# Reading a nanobody interface, variant by variant

The target, a YabP/YqfC family sporulation protein from Clostridia: MGEKTDKVRFGLTGGTIRTEILGSRRLILEGCDGIVEYGAEEIGFRCGRQQVWVKGKNLQLVRVEEDSAVLTGKIEEVAYR

The starting binder, a nanobody: QVQLVESGGGLVQAGGSLRLSCAASGSLDDYILVGWYRQAPGKQRELVAAIIARSITYYADSVKGRFTISRGNAKNTVYLQMNSLSVEDTAVYYCAAGRTAPFSVSGLIQTVSYWGQGTQVTVSS

Folding the sequences together gives this model.
Amino acid sequence: MGEKTDKVRFGLTGGTIRTEILGSRRLILEGCDGIVEYGAEEIGFRCGRQQVWVKGKNLQLVRVEEDSAVLTGKIEEVAYR
Amino acid sequence: QVQLVESGGGLVQAGGSLRLSCAASGSLDDYILVGWYRQAPGKQRELVAAIIARSITYYADSVKGRFTISRGNAKNTVYLQMNSLSVEDTAVYYCAAGRTAPFSVSGLIQTVSYWGQGTQVTVSS
Repeated sequence: MGEKTDKVRFGLTGGTIRTEILGSRRLILEGCDGIVEYGAEEIGFRCGRQQVWVKGKNLQLVRVEEDSAVLTGKIEEVAYR
Repeated sequence: QVQLVESGGGLVQAGGSLRLSCAASGSLDDYILVGWYRQAPGKQRELVAAIIARSITYYADSVKGRFTISRGNAKNTVYLQMNSLSVEDTAVYYCAAGRTAPFSVSGLIQTVSYWGQGTQVTVSS
């Protein structure tokens, strides 16, 4: 079964996580559904059965939508767990 | 772990205003979700307004433009300013805090960890 991006309920969001870093100052995260940790140096997101953790300095969430979030700050590390 | 106590409810005529206050036993900065919910007789508890990650505000469609959620200067206080009240706003209003927050509206009740006791708001015509 190849990659799926938008059709079946289970595979639509939980199968694809997109992280887009624009310079060192902005990160756009898609395919996630919640926030499990929030601080200026670390933010953790729930993305189905996975988590995405962002480490840095002066991190702030500036937008949260149904399956996406935008954060700003100095982004130092992005880890998938 | 945190106790939430609401105040400011009461009887008000339609078109009037009320300001609800919630005092927490500790800092609300430790919670990703801080918000106000309400429950009318015979209905399910519903989100009214929330502050997520100490900065992003969310409002139910039914209260947008009329209600404003805010944090007090003290880190243990959250407010709900309610303007242009109508009889449909009659409910028990609950302060709430959650250690996590979903991205979607439908999950905002399920992520509440702590509820206050509630304060009654009654809007008369």

The site spans target residues C32 to Y38, F45, and Q60 to A69, mostly strands, with a loop at E65 to D67. All three of the nanobody's binding loops, CDR1 to CDR3, reach it. Numbering runs sequentially along each chain, without an antibody scheme.

The structures are computed, and each substitution's effect is inferred from the predicted interface rather than measured. Every variant alters the running best binder and is compared with it.

## I32Y and A101W

Problem: I32 in CDR1 rests against target I35 to Y38, while A101 in CDR3 shares a backbone hydrogen bond with target I35. Does the I32Y/A101W variant lose affinity?

Solution: Yes, predicted affinity falls sharply, and no reliable pose emerges. One or both rings may crowd the target strand.

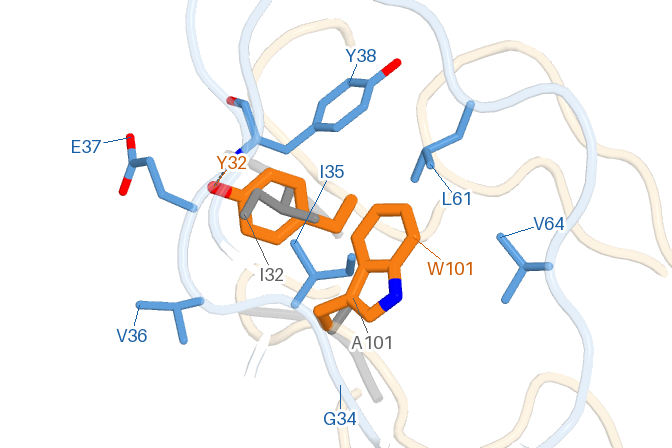
I32Y and A101W near target G34 to Y38, with old side chains gray, new ones orange and target residues blue. Here and below, any dashes link polar atoms that lie close in one sampled model; the text goes by what most predictions agree on, which may be fewer bonds.

## S113D

Problem: S113 in CDR3 has no steady target contact. Is the S113D variant expected to keep, gain or lose binding?

Solution: It is expected to gain binding, and becomes the running best. Aspartate makes no steady contact either, so contacts leave the gain unexplained.

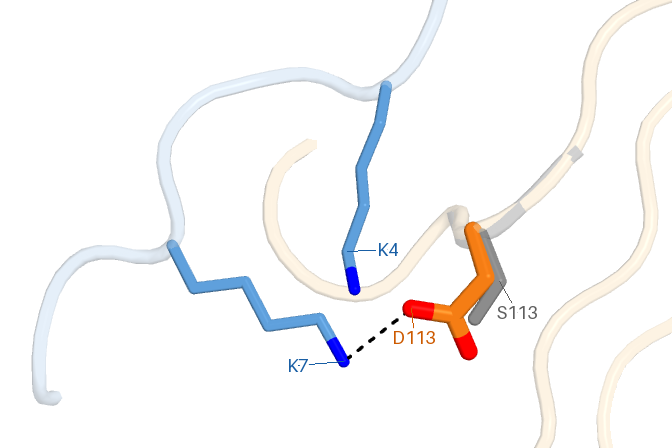
S113D with target K4 and K7, the old binder laid onto the new pose.

## S104Y

Problem: S104 in CDR3 grazes target E66. Does the S104Y variant hold on more tightly?

Solution: Seemingly not; its predicted grip loosens, and serine stays. Tyrosine lies against E66, but covering a carboxylate may cost favorable interactions with water.

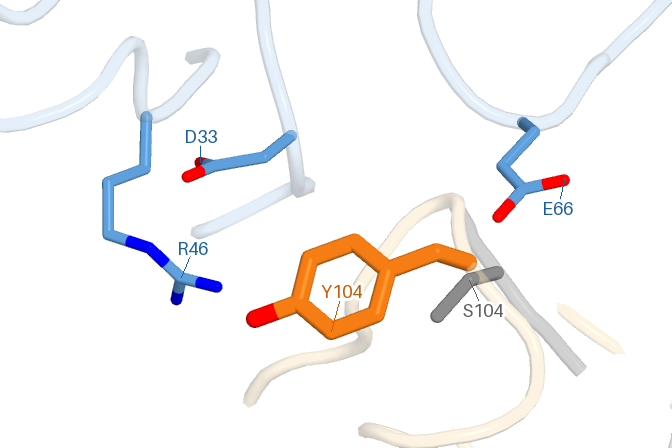
S104Y with target D33, R46 and E66.

## I32L and F103Y

Problem: I32 meets target I35 to Y38. F103 in CDR3 nestles among target C32 to I35, F45, V64 and E66 to A69. Does the I32L/F103Y variant lose affinity?

Solution: Yes, the predicted loss is large, with no dependable pose. A buried hydroxyl, leucine's different branching, or both could be responsible.

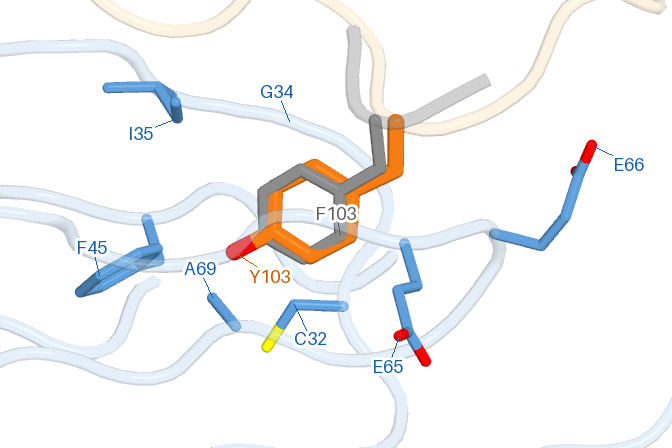
F103Y among target C32, I35, F45 and A69.

## S104I

Problem: S104 only brushes target E66. Should we expect the S104I variant to keep, gain or lose binding?

Solution: A loss is predicted. Isoleucine presses against E66, and a greasy side chain is probably a poor partner for that charge.

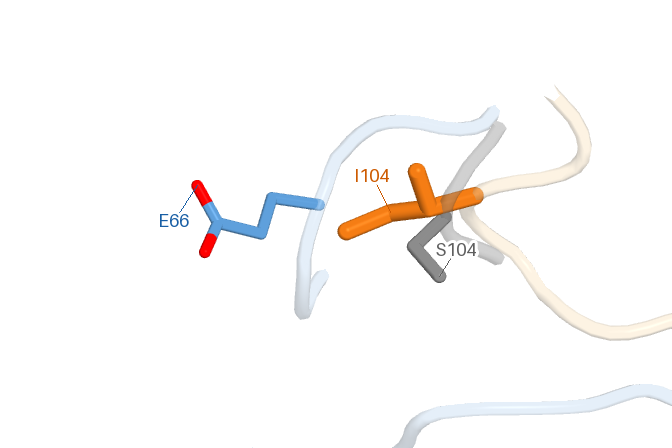
S104I beside target E66.

## P102A

Problem: P102 in CDR3 lightly touches target D33 and G34. Does the P102A variant hold on more tightly?

Solution: Seemingly not; its modelled grip stays similar, and the running best stands. Alanine keeps those touches and brushes target R46. Binder S104 settles against target E66, while binder Y58 loses its hydrogen bond to target V64.

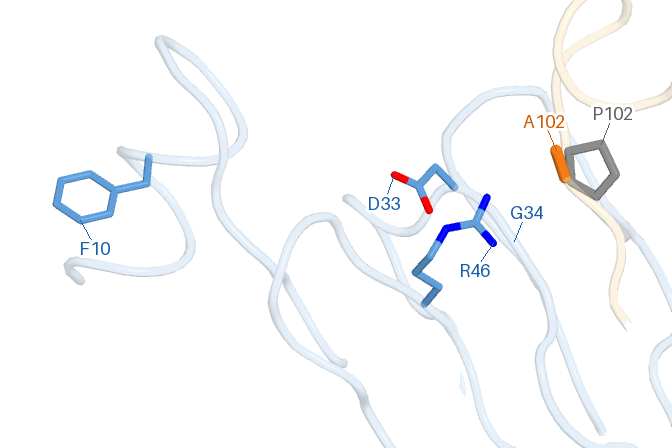
P102A with target F10, D33, G34 and R46.

## Q110D

Problem: Q110 in CDR3 lacks a steady target partner. Does the Q110D variant lose affinity?

Solution: No, predicted affinity is preserved. Aspartate also lacks a partner, and the running best is unchanged.

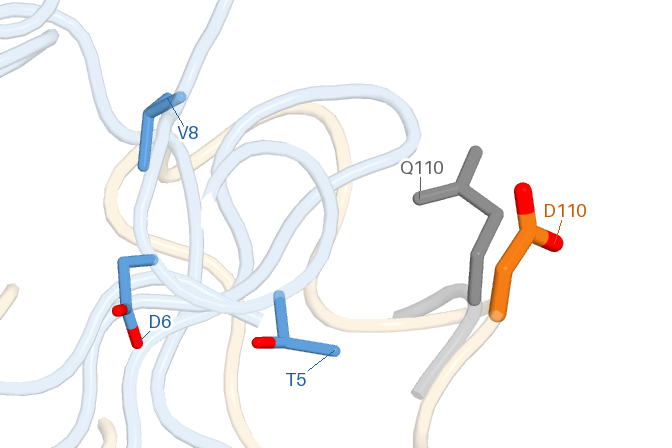
Q110D with target T5, D6 and V8.

## Y58K

Problem: Y58 in CDR2 hydrogen-bonds to the backbone of target V64. Is the Y58K variant expected to keep, gain or lose binding?

Solution: A large gain is expected, and Y58K joins S113D in the running best. Lysine keeps the bond and also lies against V64. Its slim, flexible chain probably fits better than a ring, and its charge may suit the nearby acidic loop.

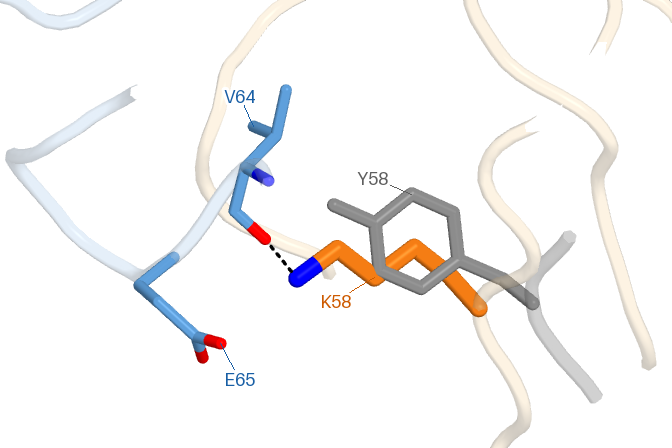
Y58K beside target V64 and E65.

## L33Q and T100S

Problem: L33 in CDR1 makes no steady target contact, while T100 in CDR3 leans on target V36. Does the L33Q/T100S variant grip more tightly?

Solution: Its predicted grip stays similar, and neither substitution is kept. Serine only skims target I35 and V36, suggesting that threonine's methyl group contributes little.

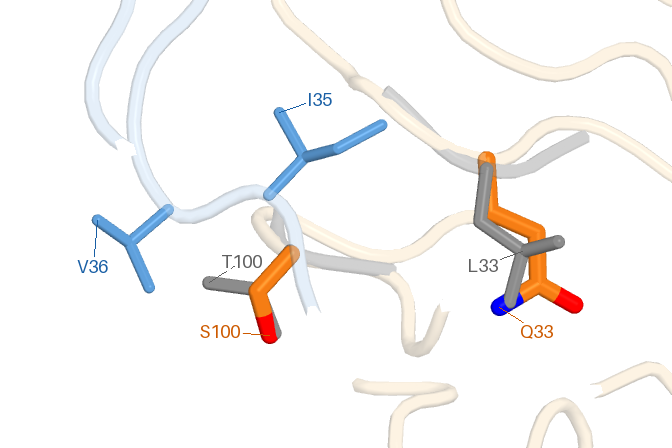
T100S and L33Q with target I35 and V36.

## I56V and S104G

Problem: I56 in CDR2 lies along target L61 to V64, and in the running best S104 hydrogen-bonds to target E66. Does the I56V/S104G variant lose affinity?

Solution: Yes, predicted affinity drops steeply, although binder S55 gains a hydrogen bond to target L61's backbone. Valine keeps the same neighbors with less bulk, while glycine merely grazes target E65 and E66. Thinner packing, the lost bond or a floppier loop could each contribute.

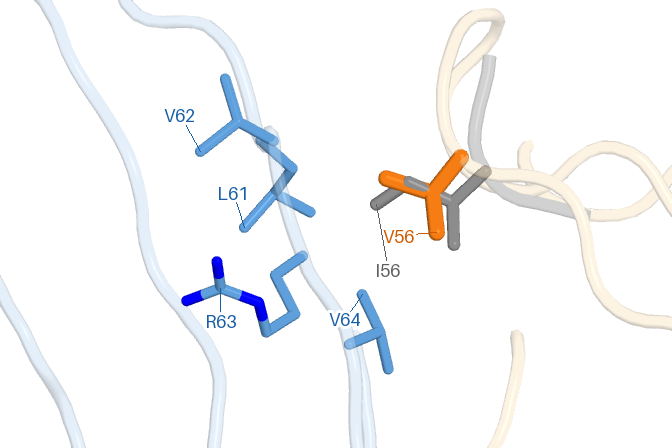
I56V along target L61 to V64.

## I32F and A101V

Problem: I32 sits on target I35 to Y38, and A101 pairs its backbone with target I35. Would you expect the I32F/A101V variant to keep, gain or lose binding?

Solution: A large loss is predicted, with no trustworthy pose. Both side chains grow, so crowding is plausible, but neither can be singled out.

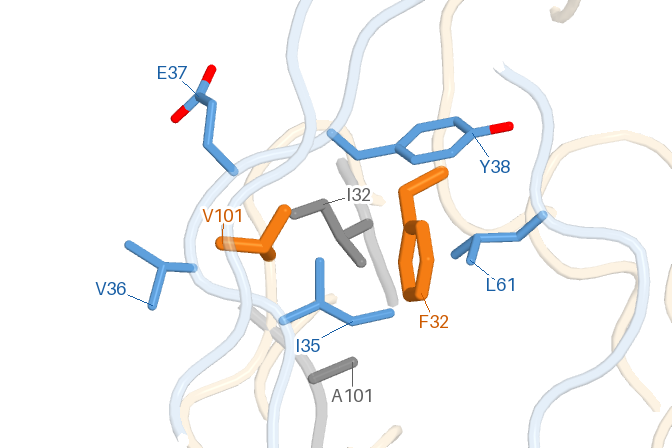
I32F and A101V with target I35 to Y38 and L61.

## P102A and Q110D

Problem: P102 skims target D33 and G34, and Q110 has no steady contact. Does the combined P102A/Q110D variant hold on more tightly?

Solution: Seemingly yes; predicted binding improves, and both enter the running best. Their contacts are unchanged and offer no explanation. Each was about neutral alone before Y58K, so either the pairing or the new background may matter.

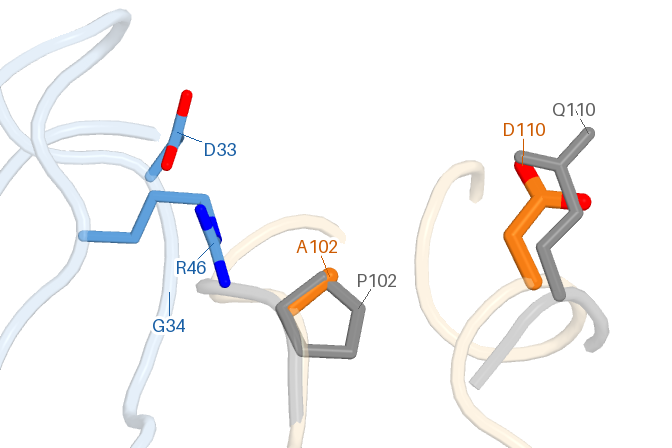
P102A and Q110D with target D33, G34 and R46.

## K58E and F103K

Problem: K58 bonds to and rests on target V64, while F103 fills the pocket around target I35 and F45. Does the K58E/F103K variant lose affinity?

Solution: Yes, computed affinity falls heavily, and the pose becomes uncertain. Reversing one charge near an acidic loop and burying another could both hurt.

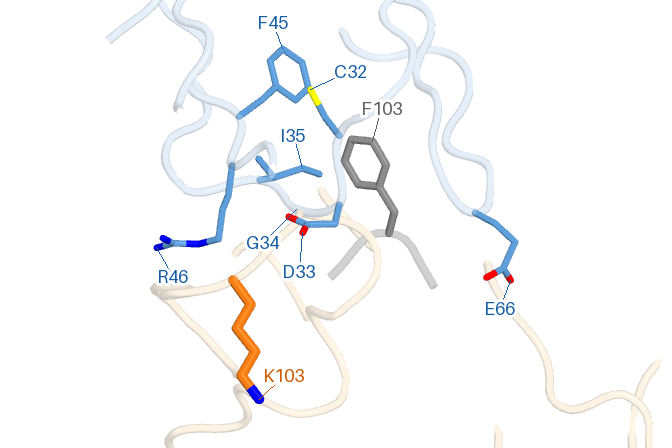
F103K near target I35, F45 and E66, the variant laid onto the earlier pose.

## F103K

Problem: F103 occupies that pocket and shares a backbone hydrogen bond with target D33. Is F103K alone expected to keep, gain or lose binding?

Solution: A large loss is expected, again without a reliable pose. This substitution suffices, probably because the pocket favors a nonpolar ring over a charge. The effect of K58E remains unknown.

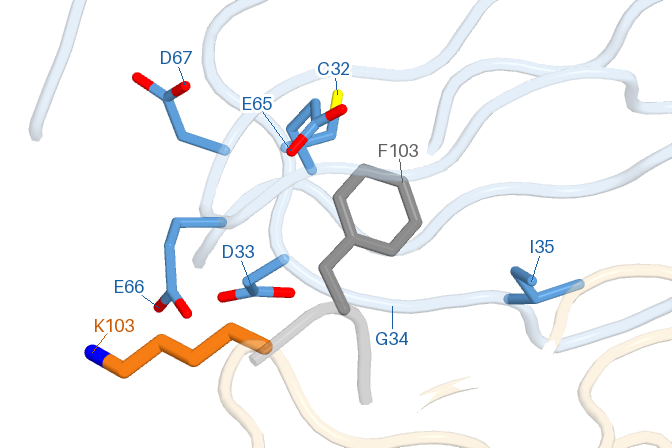
F103K near target C32 to I35 and E65 to D67, the variant laid onto the earlier pose.

## R54G

Problem: R54 in CDR2 lies against target Y38. Does the R54G variant hold on more tightly?

Solution: Seemingly not; its predicted grip is similar, and arginine stays. Glycine gives up the contact, which therefore appears dispensable.

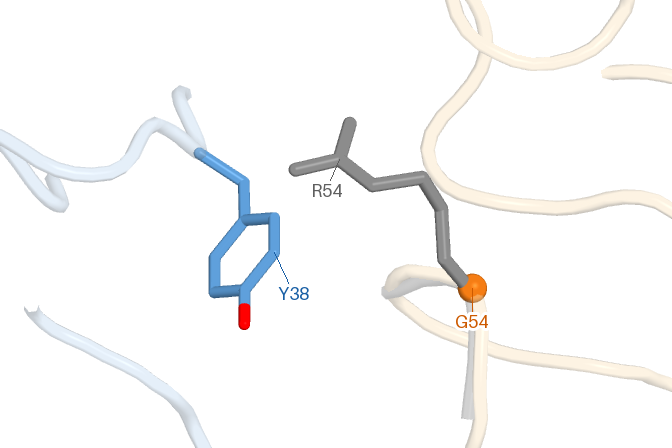
R54G beside target Y38.

## S104L

Problem: S104 now touches target E66 only faintly. Does the S104L variant lose affinity?

Solution: Yes, predicted affinity is lower. Leucine rests on E66, and binder A53 gains contact with target L61. As with tyrosine and isoleucine, bulk against the glutamate seems unwelcome.

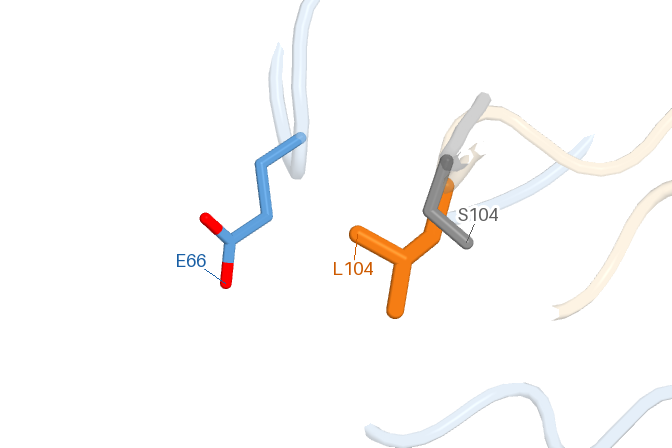
S104L beside target E66, the old binder laid onto the new pose.

## K58W

Problem: K58 lies against target V64 and hydrogen-bonds to its backbone. Should the K58W variant keep, gain or lose binding?

Solution: A large loss is predicted. Tryptophan loses the bond and scarcely reaches V64, suggesting again that a rigid ring fits less well than lysine.

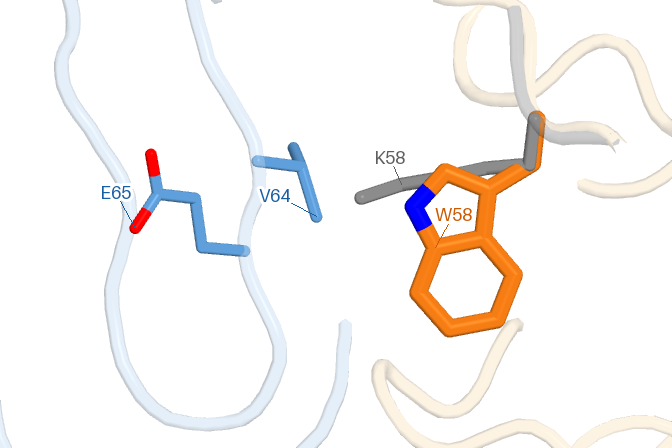
K58W beside target V64 and E65.

## What this target wants

The overall best carries Y58K, P102A, Q110D and S113D, and is predicted to bind far better than the start, with a confidently modelled interface.

Its sequence: QVQLVESGGGLVQAGGSLRLSCAASGSLDDYILVGWYRQAPGKQRELVAAIIARSITKYADSVKGRFTISRGNAKNTVYLQMNSLSVEDTAVYYCAAGRTAAFSVSGLIDTVDYWGQGTQVTVSS

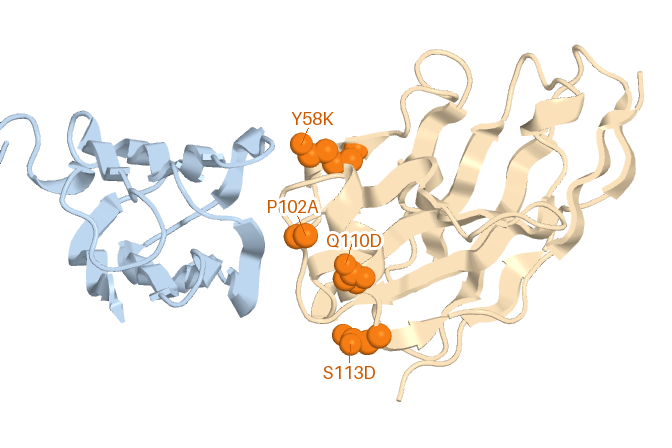
The final complex, target pale blue and binder pale orange, with side chains that differ from the start as orange spheres.

The predictions favor phenylalanine at binder position 103, filling the pocket around target I35 and F45, with backbone hydrogen bonds from binder A101 and F103 to target I35 and D33. They favor a slender hydrogen-bond donor, lysine, at binder position 58 against target V64, and small, polar S104 beside target E66.

They also support keeping the binder's branched, nonpolar I32 and I56 on the target strands, and A101 small, though that evidence comes only from paired substitutions. Binder D113, and A102 with D110, help for reasons the contacts do not reveal, while positions 33, 54 and 100 tolerate the changes tried.

The changes to avoid in the binder, by these predictions, are a positive charge at 103, an aromatic ring at 58 and bulky side chains at 104, even when that bulk adds contact.